Designing a helical binder for a bacterial phosphomevalonate dehydratase small subunit-like protein

This site asks a binder to cover a largely helical surface of aliphatic side chains and threonines while accommodating the charged and aromatic groups around it. The target is a bacterial protein containing a phosphomevalonate dehydratase small subunit-like domain, and the 76-residue minibinder meets it with its third and fourth helices. All structures are predicted, and each verdict on binding is computed from them, not measured.

Target: MTAPQAAETFACHKISGGAASGEVLFSQDDICFYLCDPETGQVIEDGHCLHGVSVSGKILVFPSGKGSSVVQTDGLYQLAMRGNAPKAVVVQHPDTVLVATCIILDVPMVDRVEAAFYEQVKTGDTVQVDASSGVIQLIGRA

Starting binder: DLREALRELYRSLSEEEREALEEDEEFRARIERSYIRFLEYVGEEEDEEDEREAKSVWRSFMLLIIRRWRRFRRRQ

This is the structural model for those sequences.
Amino acid sequence: MTAPQAAETFACHKISGGAASGEVLFSQDDICFYLCDPETGQVIEDGHCLHGVSVSGKILVFPSGKGSSVVQTDGLYQLAMRGNAPKAVVVQHPDTVLVATCIILDVPMVDRVEAAFYEQVKTGDTVQVDASSGVIQLIGRA
Amino acid sequence: DLREALRELYRSLSEEEREALEEDEEFRARIERSYIRFLEYVGEEEDEEDEREAKSVWRSFMLLIIRRWRRFRRRQ
């Protein structure tokens, strides 16, 4: 029986402001939102580590975005229209297309998260991402 | 400067894009706010070539967003 480190926080860098709390979903593969089903939020890209898993309402953590400005923007827009967008985006390697997309759609986005975050937080944990303050707070473990 | 940044934005728009922003004050405010935040992000790059490339991406992006936003508004 190991108690979590309650209220543990991790510094990060704001890209798109706002705050959101939700269940963490880690992706080892890059994300193209156009390759998500807007009706369910499920990743439909063949061979993707999250294939069949919904990004809807998640604190989505992934290495980088991919795809052209057309497909990335349209993908996240279609998800948002149906209420299936992630609540926040955490990336290791931001790209201009993803940045512009998150800013205009008001999706909180951060990068440069402390290494401890990646070591201690897992899919299923609940965190608050406060992009405006540059902090992620672990609220609960799965 | 905020005024100069917004002038730059408007100079870069097509006639169609300017008309779209003039038709919807709330949408115009969002575009202006988003452009300013985007420039703040780009200013962190510190490389003139990267800054130029980022602004080029934004211009390609604007046409797409303006046309999709008009459709989004009409469905609501």

Substitutions are always in the binder. Each variant is made from and compared with the baseline, the best design so far.

L64T+R68L alters helix 4, where L64 rests on target V70 and T73, and R68 pairs with target D74 and contacts Y77. The modelled interface improves, and both substitutions enter the baseline. T64 keeps T73, L68 lies against D74 and Y77, and binder S60 gains a hydrogen bond to target S69. The salt bridge appears dispensable, though neither substitution can be credited alone.

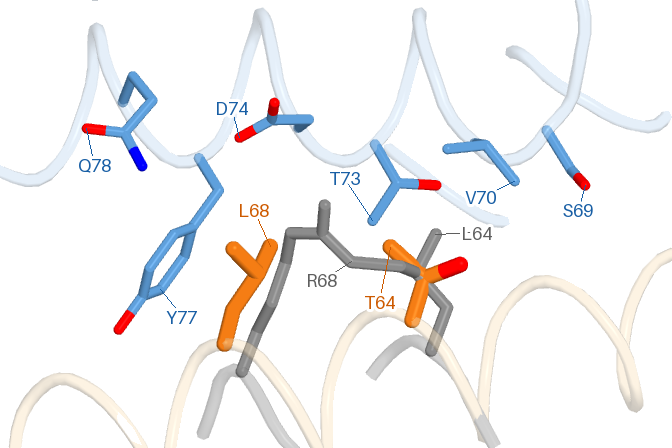
R68L and L64T beside target T73, D74 and Y77, with old side chains gray, new ones orange and target residues blue. Dashes in these pictures mark polar contacts in a single prediction; the discussion ignores those that don't recur across predictions.

F61V replaces a ring lying on target T73, A100, T101 and I104. It is predicted to boost binding greatly and is carried forward. Valine keeps those partners and adds S69, while binder M62 reaches target I104 and binder I65 reaches Y77 and L105. The smaller side chain probably lets the helix seat more snugly.

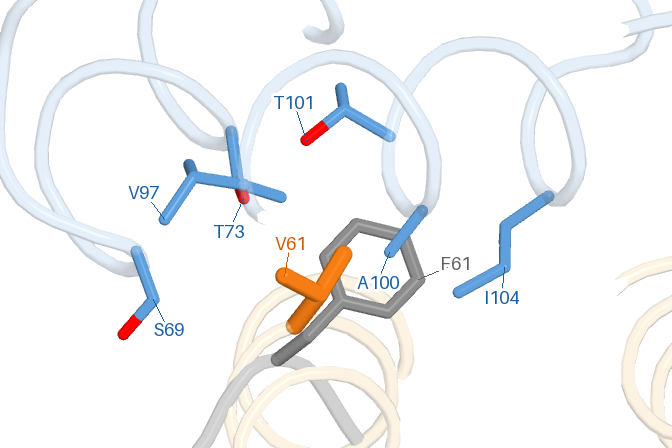
F61V among target S69, T73, A100, T101 and I104.

V61M+T64I changes that valine and the threonine on target T73. The result is a much poorer predicted binder. M61 trades target I104 for V97, and I64 adds V70. Extra bulk at either position may undo the close fit.

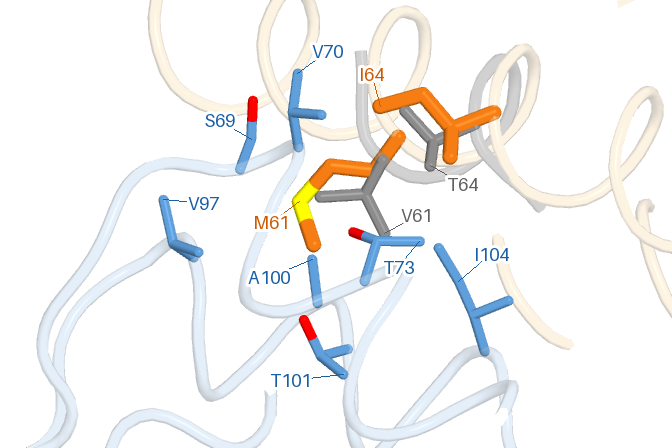
V61M and T64I near target V70, T73, V97 and I104.

In R30I+E45N+L68H, R30 starts out bonded to target D106 and the backbone of I104 and L105, E45 paired with target R112, and L68 against D74 and Y77. The modelled interface deteriorates. I30 and N45 only graze the target, and H68 hydrogen-bonds to Y77 but leaves D74. The loss cannot be assigned to one substitution.

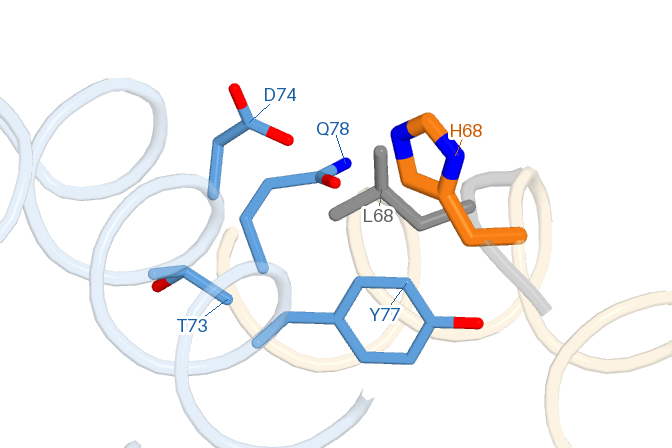
L68H beside target D74 and Y77.

R30I+F38V+V61S changes R30 again, along with V61 and the F38 ring covering target T96, V99, A100 and I103. This variant is less likely to bind, by the model. V38 keeps only A100 and I103, and S61 only T73, now with a hydrogen bond. Reduced nonpolar coverage is a plausible cause.

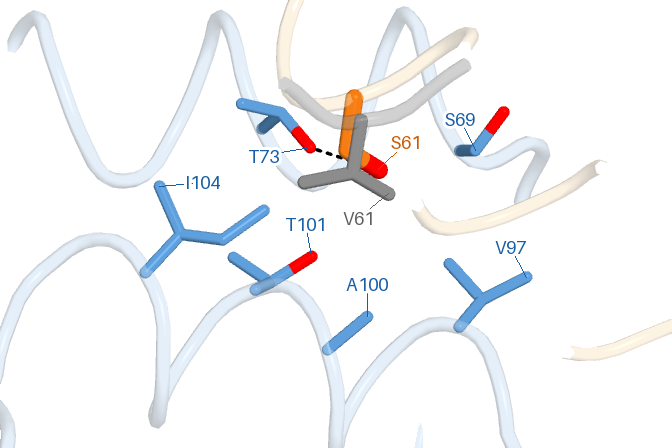
V61S facing target T73, A100 and T101.

R37M+E44Q+V61I combines another change to V61 with replacement of R37, which contacts target K14, I15 and I103, and E44, which hydrogen-bonds to target H13. It is expected to hurt considerably. M37 retains just I103, Q44 scarcely reaches H13, and I61 swaps I104 for V97, as methionine did. Crowding at 61 and lost polar contacts could both contribute.

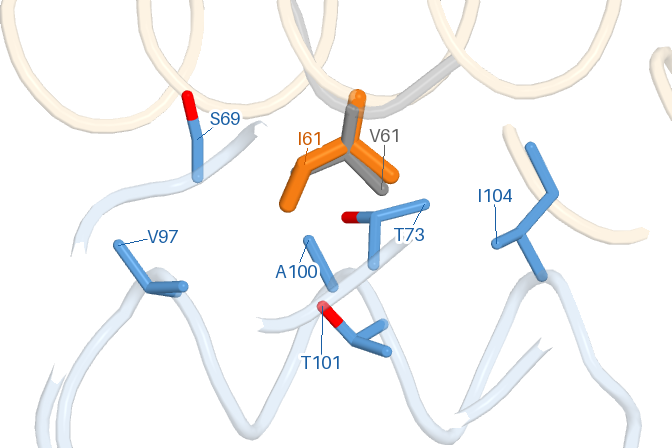
V61I among target T73, V97, A100 and I104.

S34W+A54H+L68Y puts rings in place of S34 on target I103 and I104, A54 near T96, and L68 on D74 and Y77. Predicted binding falls sharply, although H54 and Y68 form hydrogen bonds to T96 and D74. W34 keeps the serine's partners, but binder V61 loses target T101 and R30 its bond to I104, suggesting that the bulk displaces the helices.

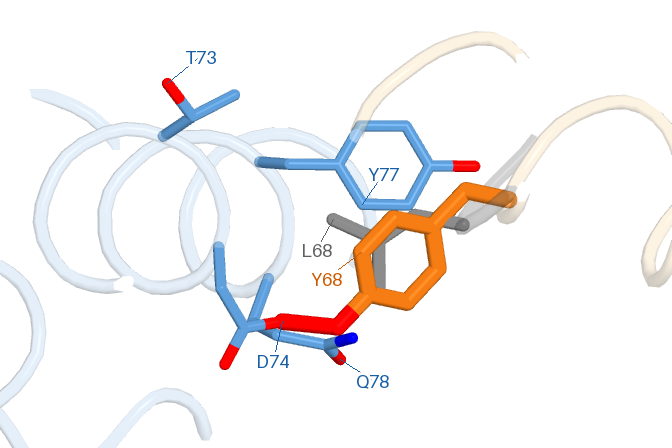
L68Y beside target D74 and Y77.

Y41M replaces the tyrosine lying on target I15 and V99. On its own, it makes a far poorer predicted binder. Methionine touches H13 and I15 but misses V99, so the broad ring probably bridges the target's strand and helix in a way that a flexible chain cannot.

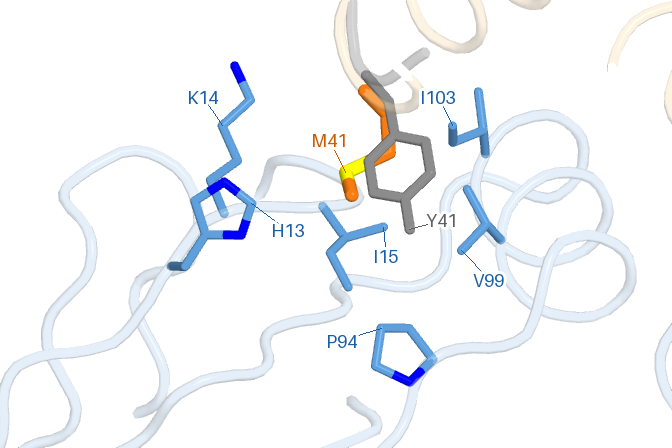
Y41M near target H13, I15 and V99.

R30I alone tests the arginine that bonds to target D106 and the nearby backbone. Predicted binding is essentially unchanged, and the baseline stays. I30 only brushes I104, and the link from binder E45 to target R112 also goes. Both salt bridges look expendable, so the earlier losses involving R30I probably owe more to its companions.

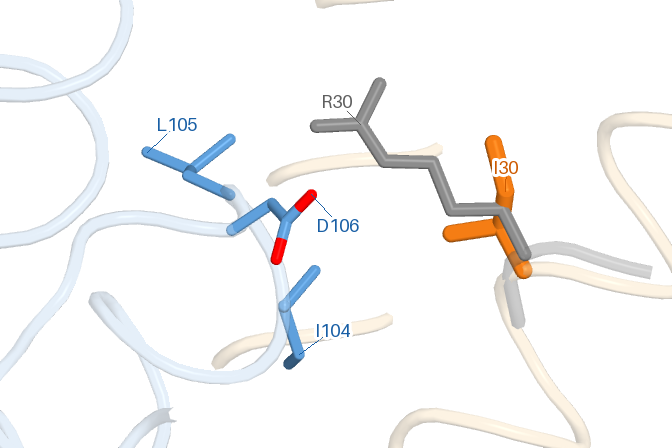
R30I beside target I104, L105 and D106.

E45D+A54K+I65M changes the partner of target R112, the alanine near T96, and the isoleucine against T73, Y77, I104 and L105. The set is expected to help and joins the baseline. D45 has no lasting contact, K54 rests on T96, and M65 keeps the isoleucine's partners, while binder V61 shifts from target I104 to V97. Better coverage around T96 and V97 may explain the gain.

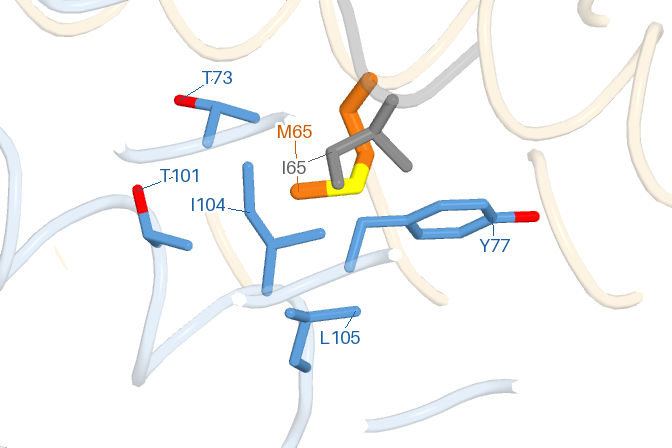
I65M among target T73, Y77, I104 and L105.

E44D+V57E+W58F alters the glutamate bonded to target H13, the valine on T96 and V97, and the tryptophan on A100 and I104. The modelled interface holds level, and nothing is adopted. D44 loses H13, E57 gives up V97 but hydrogen-bonds to T96, and F58 keeps the tryptophan's partners. A smaller ring seems sufficient at 58.

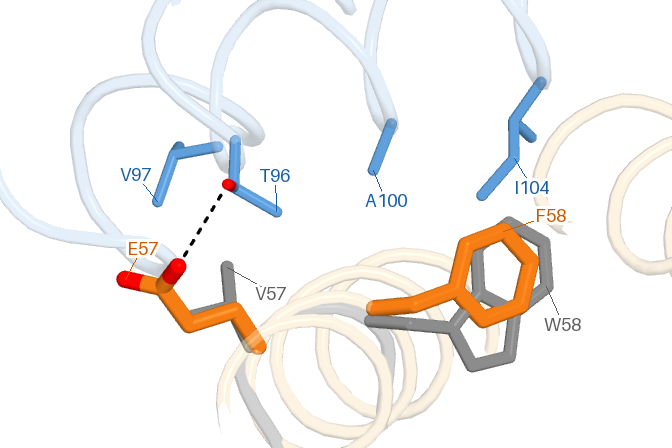
V57E and W58F against target T96, V97, A100 and I104.

R30Q+R37K replaces the arginine on target I104 and D106 and the one now touching only I103. The variant is about as likely to bind, by the model, and is not kept. Q30 preserves the backbone bond to I104, while K37 takes over the salt bridge to D106, perhaps an even exchange.

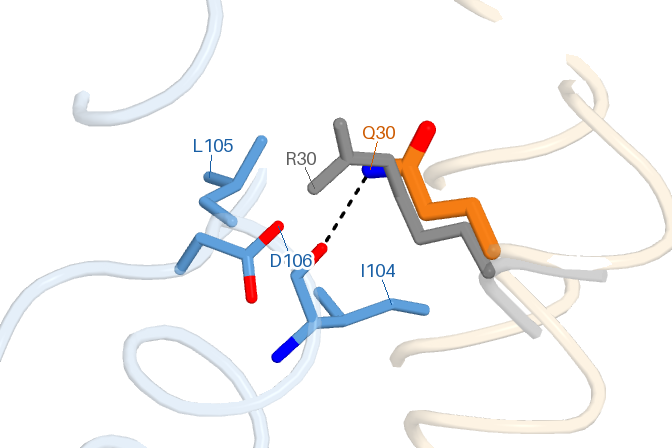
R30Q beside target I104 and D106.

R37K+E46G+W69Q changes R37 on target I103, a loop glutamate with no lasting contact, and W69 on target Y77. This is a better predicted binder and becomes the baseline. K37 keeps I103 and joins R30 in pairing with D106, Q69 hydrogen-bonds to Y77, and G46 stays clear of the target. Either new polar contact, or a freer loop, could be responsible.

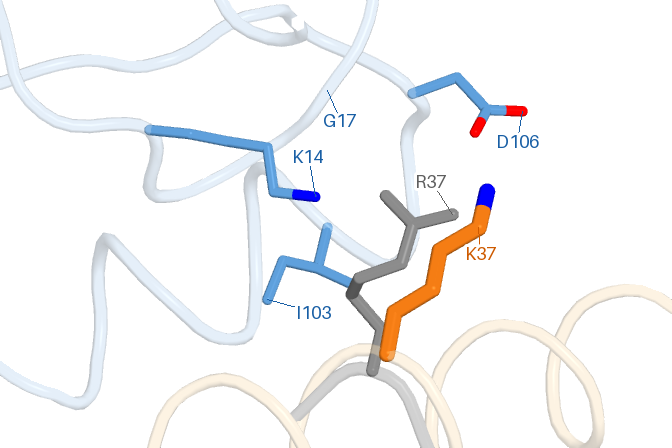
R37K near target I103 and D106.

R30N+S34N+F38Y alters the helix 3 residues that together cover target T96, V99, A100, I103, I104 and D106. It is predicted to diminish binding. N34 gains hydrogen bonds to D106 and the backbone of I103 and I104, but N30 nearly loses touch and Y38 leaves T96. The new bonds may not repay the cost of burying polar groups.

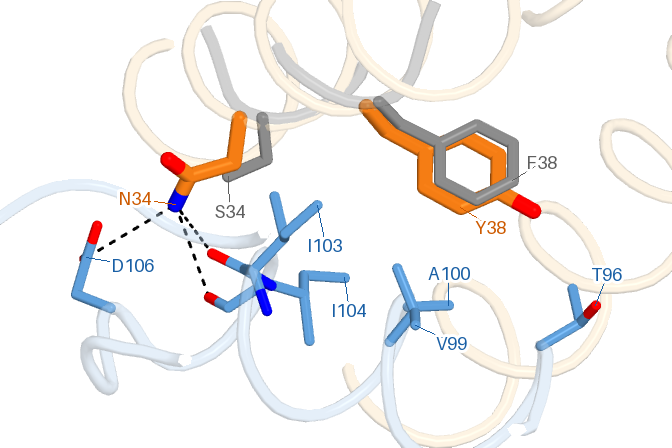
F38Y and S34N along target T96, A100, I103, I104 and D106.

E51A+V57E changes a glutamate with no persistent target contact and the valine on target T96 and V97. The prediction hardly moves, so the baseline stands. A51 makes no lasting contact either, and E57 again exchanges V97 for a hydrogen bond to T96, suggesting a tolerant position.

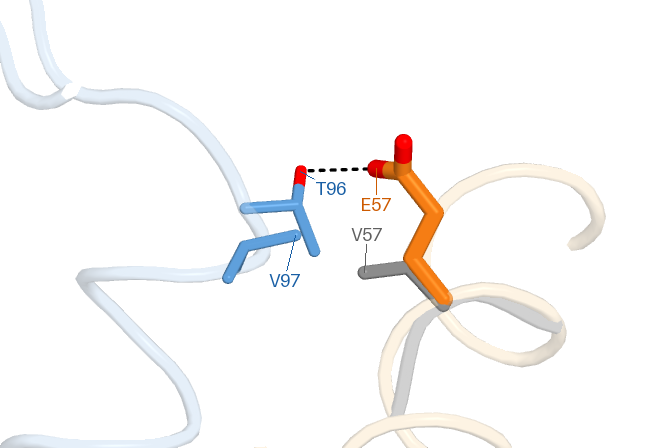
V57E beside target T96 and V97.

S34A+V57E+W58F replaces the serine on target I103 and I104, the valine on T96 and V97, and the tryptophan on A100 and I104. Predicted binding again stays level, and the set is dropped. A34 and F58 keep their predecessors' partners, and E57 bonds to T96. The serine hydroxyl appears unnecessary.

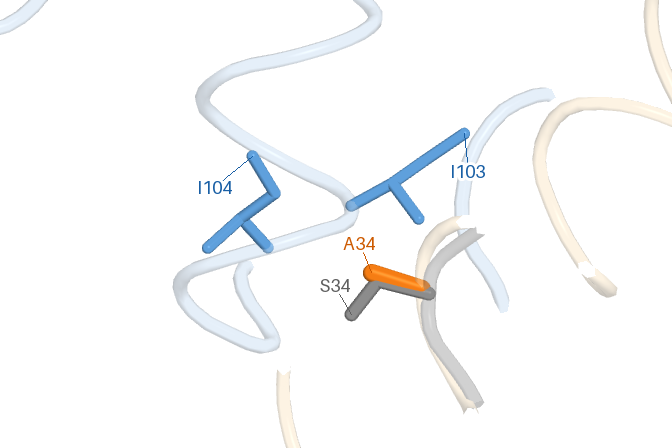
S34A against target I103 and I104.

T64S+M65Y+Q69L changes T64 on target V70 and T73, M65 on T73, Y77, I104 and L105, and Q69, which bonds to Y77. The modelled interface deteriorates. S64 loses V70, Y65 loses T73, and L69 touches Y77 without a hydrogen bond. Several helix 3 contacts with I103 and I104 also disappear, perhaps because the ring shifts the binder.

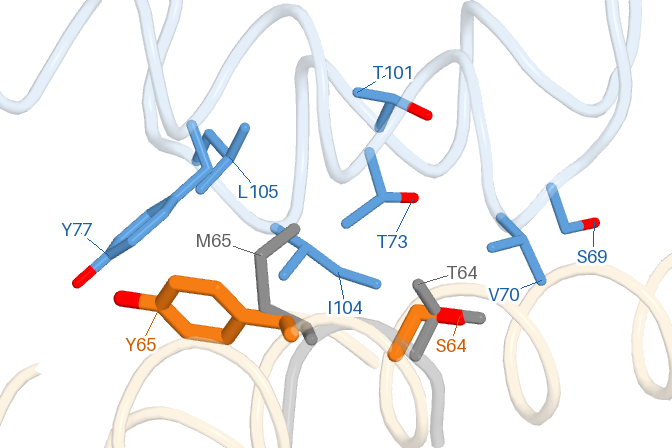
M65Y and T64S near target V70, T73, Y77 and I104.

K37M+E44Y+Q69V replaces the polar partners of target D106, H13 and Y77, respectively. Together the substitutions are expected to hurt. M37 lies on S16 and I103 without the salt bridge, Y44 finds no stable partner, and V69 only skims Y77. Since the H13 bond was lost earlier without evident cost, positions 37 and 69 are the likelier causes.

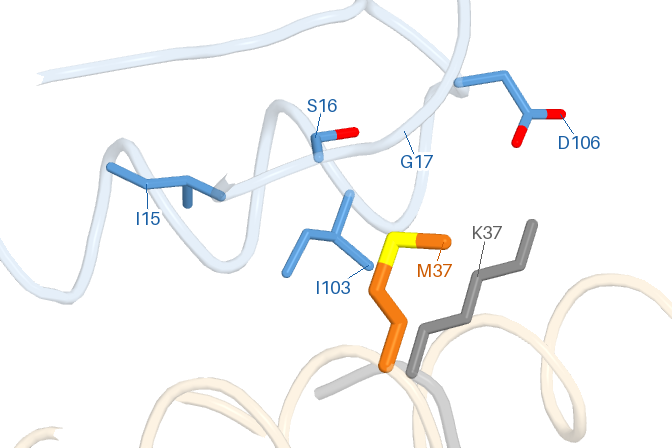
K37M near target S16, I103 and D106.

The best design carries R37K+E45D+E46G+A54K+F61V+L64T+I65M+R68L+W69Q. It is a far better predicted binder than the start, and its modelled interface is confident.

Final binder: DLREALRELYRSLSEEEREALEEDEEFRARIERSYIKFLEYVGEDGDEEDEREKKSVWRSVMLTMIRLQRRFRRRQ

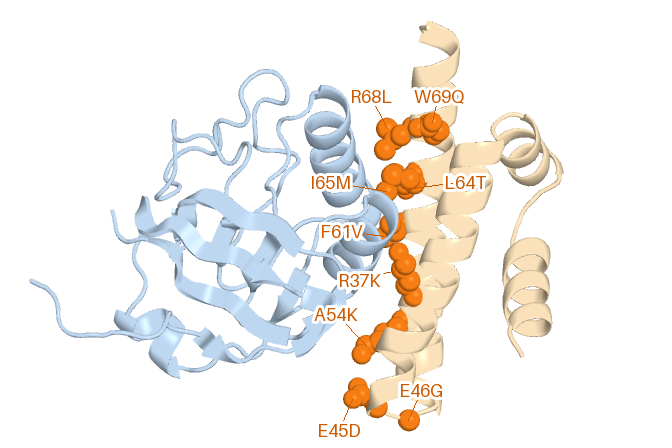
The final complex, with the target pale blue, the binder pale orange and side chains that differ from the start as orange spheres.

The predictions favor close, modestly sized nonpolar packing across the target surface from T73 to A100, T101 and I104. The clearest single-substitution evidence is for valine at binder position 61 and for tyrosine at 41, spanning target I15 and V99. Combined variants also support phenylalanine at 38, serine or alanine at 34, an aromatic ring at 58, threonine at 64, and aliphatic chains such as M65 and L68 beside target Y77.

Around this core, the model favors a set that includes K37 near target D106 and Q69 near Y77, while binder positions 30, 44, 45 and 57 appear more forgiving. It argues against going larger than valine at 61 or replacing the Y41 ring with methionine and, less certainly, against serine at 61 or rings at 34, 65 and 68. Extra hydrogen bonds do not reliably improve predicted binding when the packing around them is disturbed.